# Nanobody mutations against a DUF2508 family protein

Target, from Limosilactobacillus mucosae: MTKELEHQLRLERSRVDKRADELVAFLDIQREHQTVSDAQLSLAETQFMLLETYYVLINRRIKDLKRKRG

Starting nanobody (VHH): QVQLQESGGGLVQAGGSLRLSCAASGSSISKYLVGWYRQAPGKLRELVAAINSRRITLYADSVKGRFTISRDNAKNTVYLQMNSLKAEDTAVYYCNANSLNRRNPEEYWGQGTQVTVSS

Co-folded model of the target and the binder:
Amino acid sequence: MTKELEHQLRLERSRVDKRADELVAFLDIQREHQTVSDAQLSLAETQFMLLETYYVLINRRIKDLKRKRG
Amino acid sequence: QVQLQESGGGLVQAGGSLRLSCAASGSSISKYLVGWYRQAPGKLRELVAAINSRRITLYADSVKGRFTISRDNAKNTVYLQMNSLKAEDTAVYYCNANSLNRRNPEEYWGQGTQVTVSS
């Protein structure tokens, strides 16, 4: 049970990591030459922060599962 | 290794202001995601505000417009300016720093500072 949950959390972390990388690449392009509205840029920055905070939460859950096993 | 020390808490009347500081030592936190969390008695710890290395910020809905997070990388310190304080803001406030390093993720917590808002 906990090994399967840890595996699923690691898969989700990888998906979040990939999405964060894609969004950072987009934000870097926009910083050099902005083509979207200011509103869109602000929302994308918020989305990036949400991905970062979600990544932190996933890491905390994995750490909690490993602490309980050891 | 990073050590975080919160300061600036205390007793304040409703409508008042406080400025919390989170001073880091040991290593620079300029590349870290830094967050302020709070925990009131009988409640779970909740995220209040966060600021990343790009200075993009995030706030809980309950504090938007009243609280402002900022960072001073030269002083290795993150601040939480809390204005228009309400009784429901009473909690222990914790500083959190996360490196987001994929190979070696690091997470640090301060010991907390009490904020008490009286009516």
């Amino acid at each position: 049970m906990t090994k399967e949950l840890e595996h699923q959390l690691r898969l989700e972390r990888s998906r979040v990591d990939k999405r964060a990388d894609e969004l950072v690449a987009f934000l870097d392009i926009q910083r050099e030459h902005q083509t979207v509205s200011d509103a869109q840029l602000s929302l994308a920055e918020t989305q990036f922060m949400l991905l970062e905070t979600y990544y932190v939460l996933i890491n905390r859950r994995i750490k909690d599962l490993k602490r309980k096993r050891g | 290794q990073v050590q975080l020390q919160e300061s600036g808490g205390g007793l304040v009347q409703a409508g008042g202001s406080l400025r919390l500081s989170c001073a880091a030592s040991g290593s620079s936190i300029s590349k870290y995601l830094v967050g302020w969390y709070r925990q009131a008695p009988g409640k779970l710890r909740e995220l209040v505000a966060a600021i990343n290395s790009r200075r993009i910020t995030l706030y809980a809905d309950s504090v938007k417009g009243r609280f402002t997070i900022s960072r001073d990388n030269a002083k290795n310190t993150v601040y939480l300016q809390m204005n228009s304080l309400k009784a429901e803001d009473t909690a222990v406030y914790y500083c959190n720093a996360n490196s987001l390093n994929r190979r070696n993720p690091e997470e640090y917590w301060g010991q907390g500072t009490q904020v008490t808002v009286s009516s």

The site is helical. Target F48, M49, L50, Y55 and V56 offer nonpolar surface among acidic D17, D21, D28, E45 and E52 and basic R31 and R60. Every structure and binding outcome here is a model's prediction, not a measurement.

Numbering is sequential along each chain. Mutations are always in the binder, and each round modifies the incumbent, the best design so far.

## Round 1: I56V+L58E+R102S

In CDR2, I56 rests on target E45, F48 and M49, and L58 on M49 and L50. In CDR3, R102 forms salt bridges with target D17 and D21. The variant is predicted to bind far worse. It has no reliable pose, though a charge beside nonpolar M49 and L50 is a plausible liability.

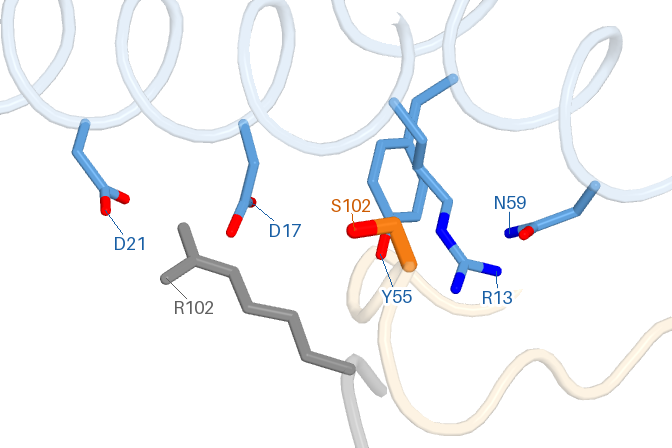
R102S near target D17 and D21, with the old side chain gray, the new one orange and target residues blue. These views use one predicted model apiece and draw its polar contacts as dashes; only those that persist from model to model count as bonds in the text.

## Round 2: L33I+E107I

L33 in CDR1 lies against target M49, E52 and T53, while E107 in CDR3 pairs with target R60. The modelled interface deteriorates sharply, leaving the placement uncertain. Isoleucine cannot keep the salt bridge, and its branching may fit poorly at 33.

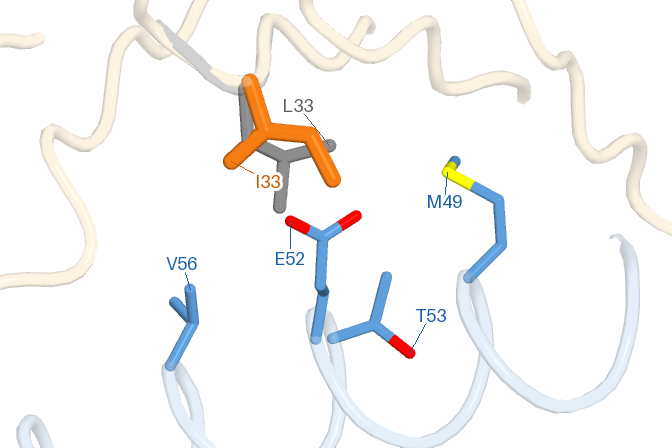
L33I beside target M49, E52 and T53.

## Round 3: L58E+R102S+P105Y

L58 covers target M49 and L50, R102 engages D17 and D21, and P105 in CDR3 grazes target N59. This combination comes out far behind in the prediction. No dependable pose emerges, but suspicion falls on the mutations shared with round 1.

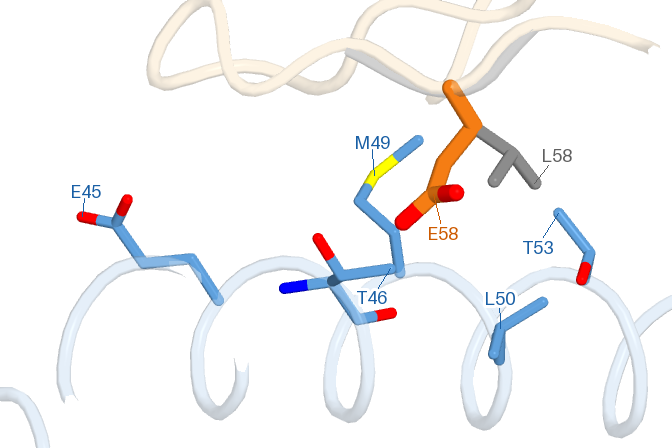
L58E beside target M49 and L50.

## Round 4: L33N+L58Y+R102L

Both original leucines touch target M49, and R102 reaches D17 and D21. The result is a much poorer predicted binder, without a settled pose. Disturbed nonpolar packing and lost charge pairing could both contribute.

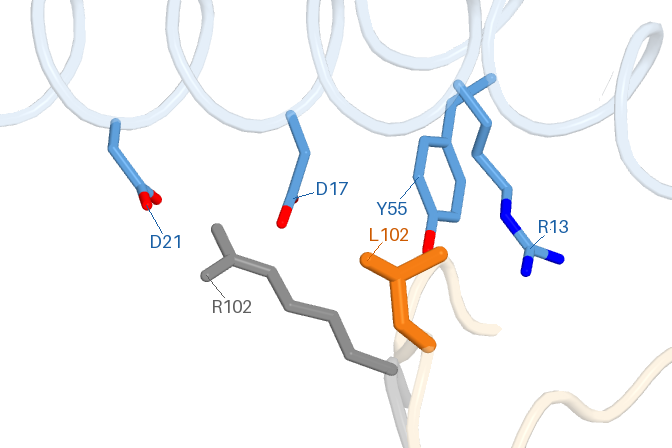
R102L near target D17, D21 and Y55.

## Round 5: L58I+R102D+P105S

These mutations reshape the side chain on target M49 and L50, reverse the charge facing D17 and D21, and remove the proline near N59. They are predicted to impair binding severely. The pose is unclear, so repulsion between D102 and the target's aspartates remains a guess.

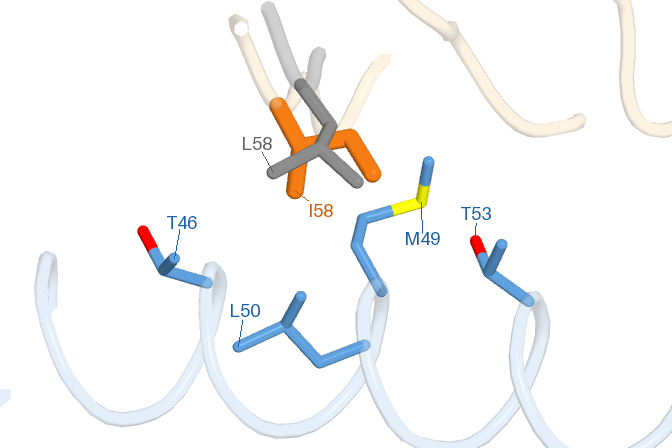
L58I beside target M49 and L50.

## Round 6: L58E+P105Y

L58, on target M49 and L50, changes with P105, at the edge of N59. Predicted binding is again far worse, with no trustworthy pose. R102 is intact here, so its loss cannot explain every setback involving L58E.

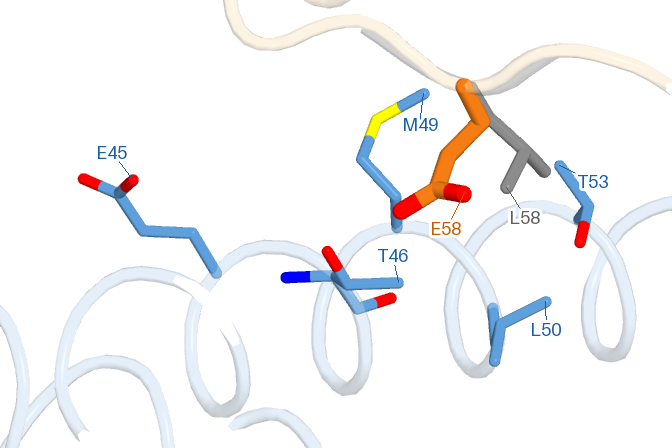
L58E among target T46, M49, L50 and T53.

## Round 7: I56V+R102S+P105Y

I56 contacts target E45, F48 and M49, R102 bridges to D17 and D21, and P105 brushes N59. The modelled interface improves, and this variant becomes the incumbent.

Binder V56 keeps target E45 and M49, S102 hydrogen-bonds to D17, and Y105 lies against target Y55 and N59. Binder R54 gains packing on target L27 and E45 and a salt bridge to E45, while E107 loses its packing on R60. The aromatic ring and the better-engaged arginine may outweigh the lost salt bridges. Rounds 1, 3 and 6 each combine some of these mutations with L58E, further implicating that glutamate.

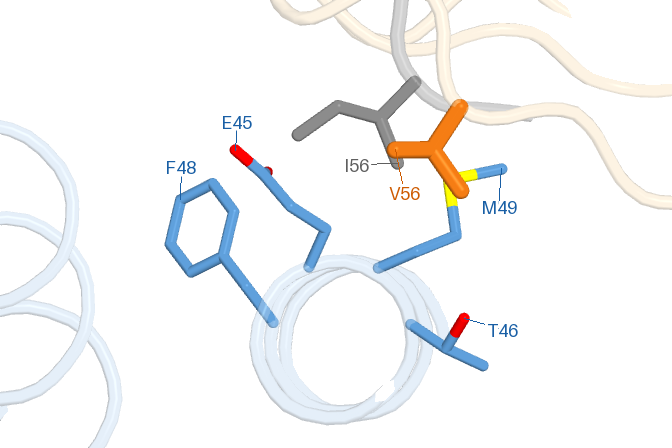
I56V beside target E45, F48 and M49.

## Round 8: Y32M+R55G+R103K

Binder Y32, R55 and R103, one in each CDR, make no lasting target contact. The variant comes out ahead in the prediction, and all three mutations carry forward. The new residues also lack steady contacts, though E107 regains its packing on target R60. An indirect effect on loop shape is possible, but the contacts leave the cause open.

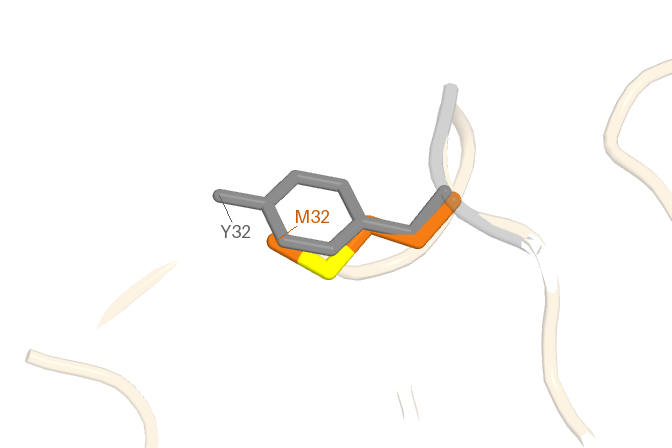
Y32M, with no target residue close enough to draw.

## Round 9: V56G+L58E+Y105A

Binder V56 and L58 share target M49, and Y105 meets Y55 and N59. The variant is a poorer predicted binder than the incumbent. G56 hardly reaches M49, E58 loses L50, and A105 loses N59. A new salt bridge from E107 to target K63 apparently cannot offset the thinner packing.

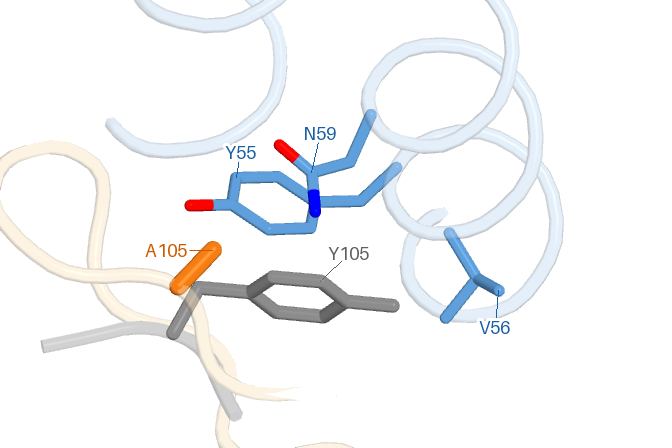
Y105A near target Y55, V56 and N59.

## Round 10: N52G+N98D+Y105E

N52 in CDR2 hydrogen-bonds to target E52, N98 in CDR3 touches target V56, and Y105 covers Y55 and N59. The modelled interface deteriorates greatly.

G52 makes little contact, although binder S53 now hydrogen-bonds to E52, and D98 stays on target V56. E105 pairs with target R10, R13 and K66, while E107 loses R60. The new salt bridges seem a poor trade for the original contacts.

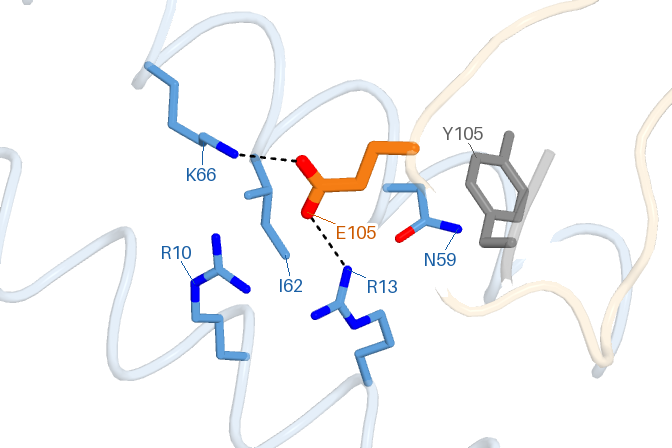
Y105E with target R10, R13 and K66.

## Round 11: T57I+L58V+S102L

T57 in CDR2 skims target M49, L58 spans M49 and L50, and S102 hydrogen-bonds to D17. This set falls far behind in the prediction. I57 adds no contact and V58 loses L50, while L102 gains packing on target R13, D17 and Y55. Shortening residue 58 may cost more than the extra CDR3 contact returns.

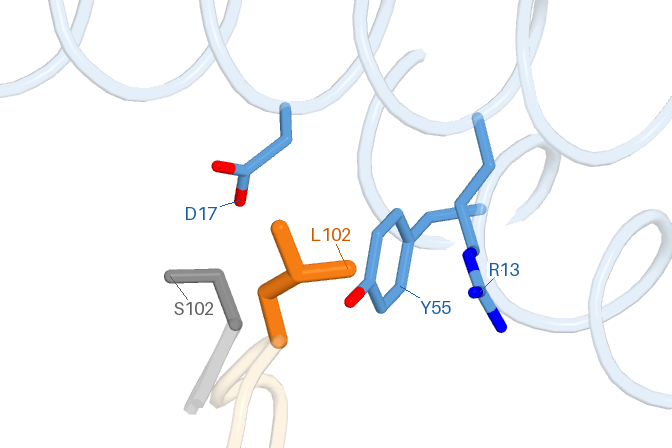
S102L among target R13, D17 and Y55.

## Round 12: R54L+L58N+S102V

R54 in CDR2 bridges to target D28 and E45, L58 covers M49 and L50, and S102 bonds to D17. The mutations are predicted to impair binding greatly. L54 touches target R31 and F48 without the salt bridges, N58 loses L50, and binder L33 loses T53. These losses probably outweigh V102's contacts with target D17 and Y55.

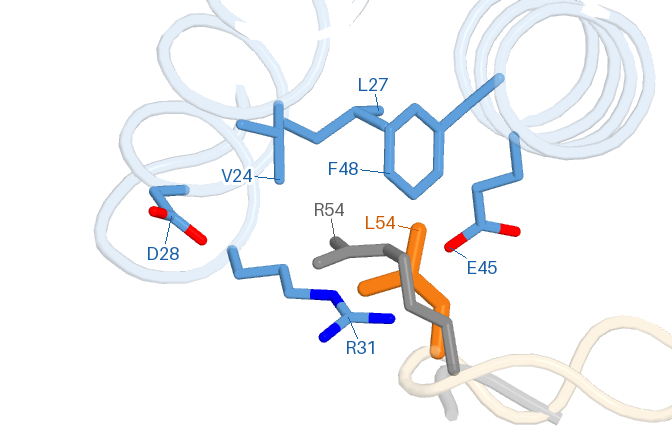
R54L near target D28, R31, E45 and F48.

## Round 13: A50L+R54K+N98V

A50 in CDR2 just reaches target M49, R54 pairs with D28 and E45, and N98 sits on target V56. A far poorer predicted binder results.

Binder L50 meets target M49 and T53, perhaps displacing L33, which loses T53. V98 keeps its partner. K54 stays positive yet makes neither salt bridge and lies against like-charged target R31, suggesting that arginine's reach and forked tip matter.

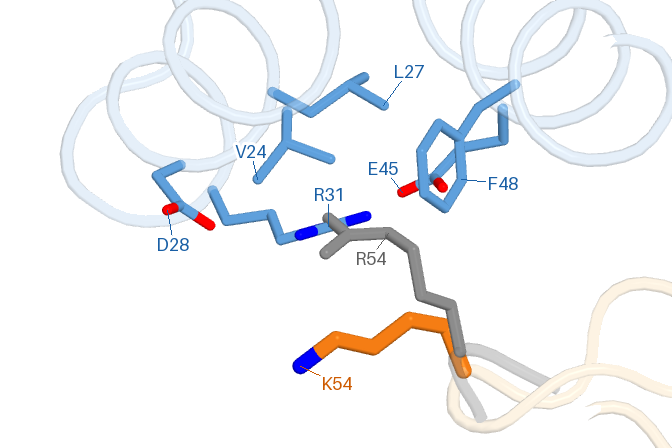
R54K near target D28, R31 and E45.

## Round 14: V56I+S102R+Y105P

This reverses round 7, replacing binder V56 on target E45 and M49, S102 on D17, and Y105 on Y55 and N59. The variant is predicted to bind worse. I56 keeps the same partners and R102 recovers its salt bridges, but P105 only grazes N59. Lost aromatic packing is the likeliest cost.

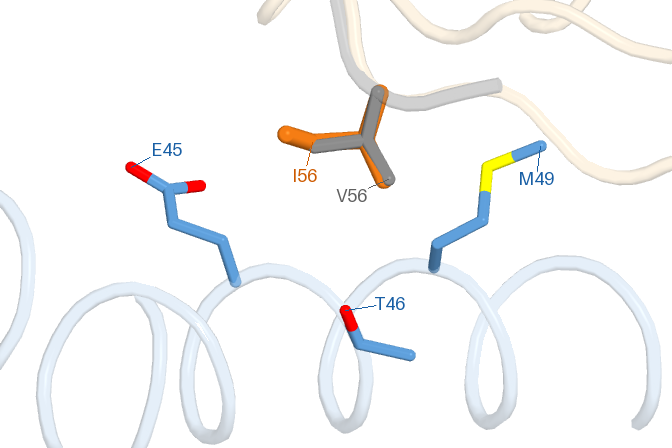
V56I beside target E45, T46 and M49.

## Round 15: R54Y+V56I+Y105A

R54 holds target D28 and E45, binder V56 touches E45 and M49, and Y105 rests on Y55 and N59. In the prediction, the variant lands far behind. I56 retains its contacts, but Y54 lies on target R31 and F48 without salt bridges, and A105 scarcely reaches N59. Both loops probably lose grip.

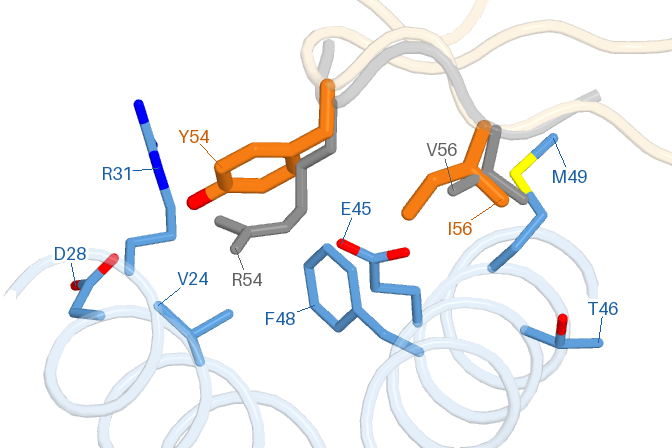
R54Y+V56I near target D28, R31, E45, F48 and M49.

## Round 16: S99D+S102K

In CDR3, S99 has no steady partner and S102 hydrogen-bonds to target D17. The pair is predicted to improve binding and is kept. Neither new residue holds a target contact, and R54 loses packing on E45 while retaining the salt bridge. The contacts do not explain the gain.

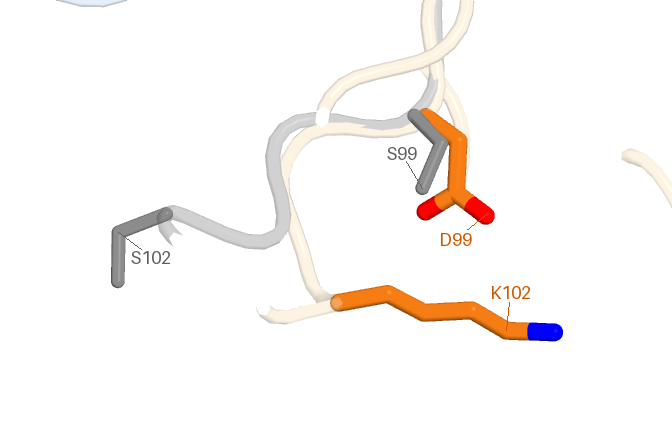
S99D+S102K, with no target residue close enough to draw.

## The final design

The best design carries Y32M+R55G+I56V+S99D+R102K+R103K+P105Y. It is a far better predicted binder than the start, with a confidently modelled interface.

Final sequence: QVQLQESGGGLVQAGGSLRLSCAASGSSISKMLVGWYRQAPGKLRELVAAINSRGVTLYADSVKGRFTISRDNAKNTVYLQMNSLKAEDTAVYYCNANDLNKKNYEEYWGQGTQVTVSS

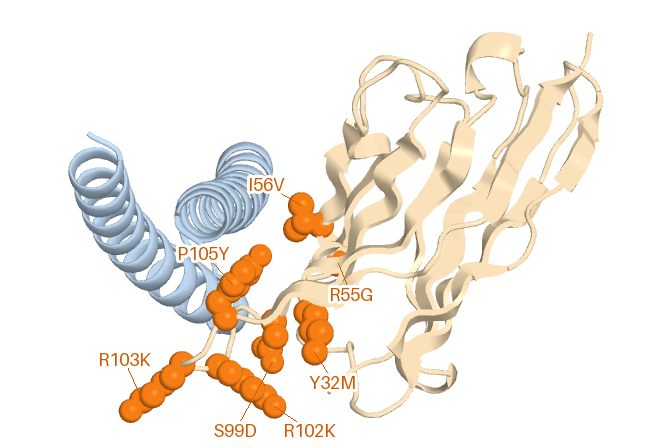
The final complex, with the target pale blue, the binder pale orange and mutated side chains as orange spheres.

## What this target wants

In CDR2, the predictions favor arginine at 54 to span target D28 and E45, asparagine at 52 to bond with E52, and valine at 56 with leucine at 58 to cover the patch around M49. Binder L33 adds nonpolar packing on target E52 and T53.

In CDR3, they favor an aromatic residue at 105, joining L100 on target Y55, with N98 against target V56. Acidic E107 pairs with target R60, supported by hydrogen bonds from binder Y37 and N96. Salt bridges from position 102 appear dispensable.

The predictions discourage replacing R54 or L58, even conservatively, and trading Y105 for a small or acidic residue. Because mutations always come in groups, each single-position preference remains an inference.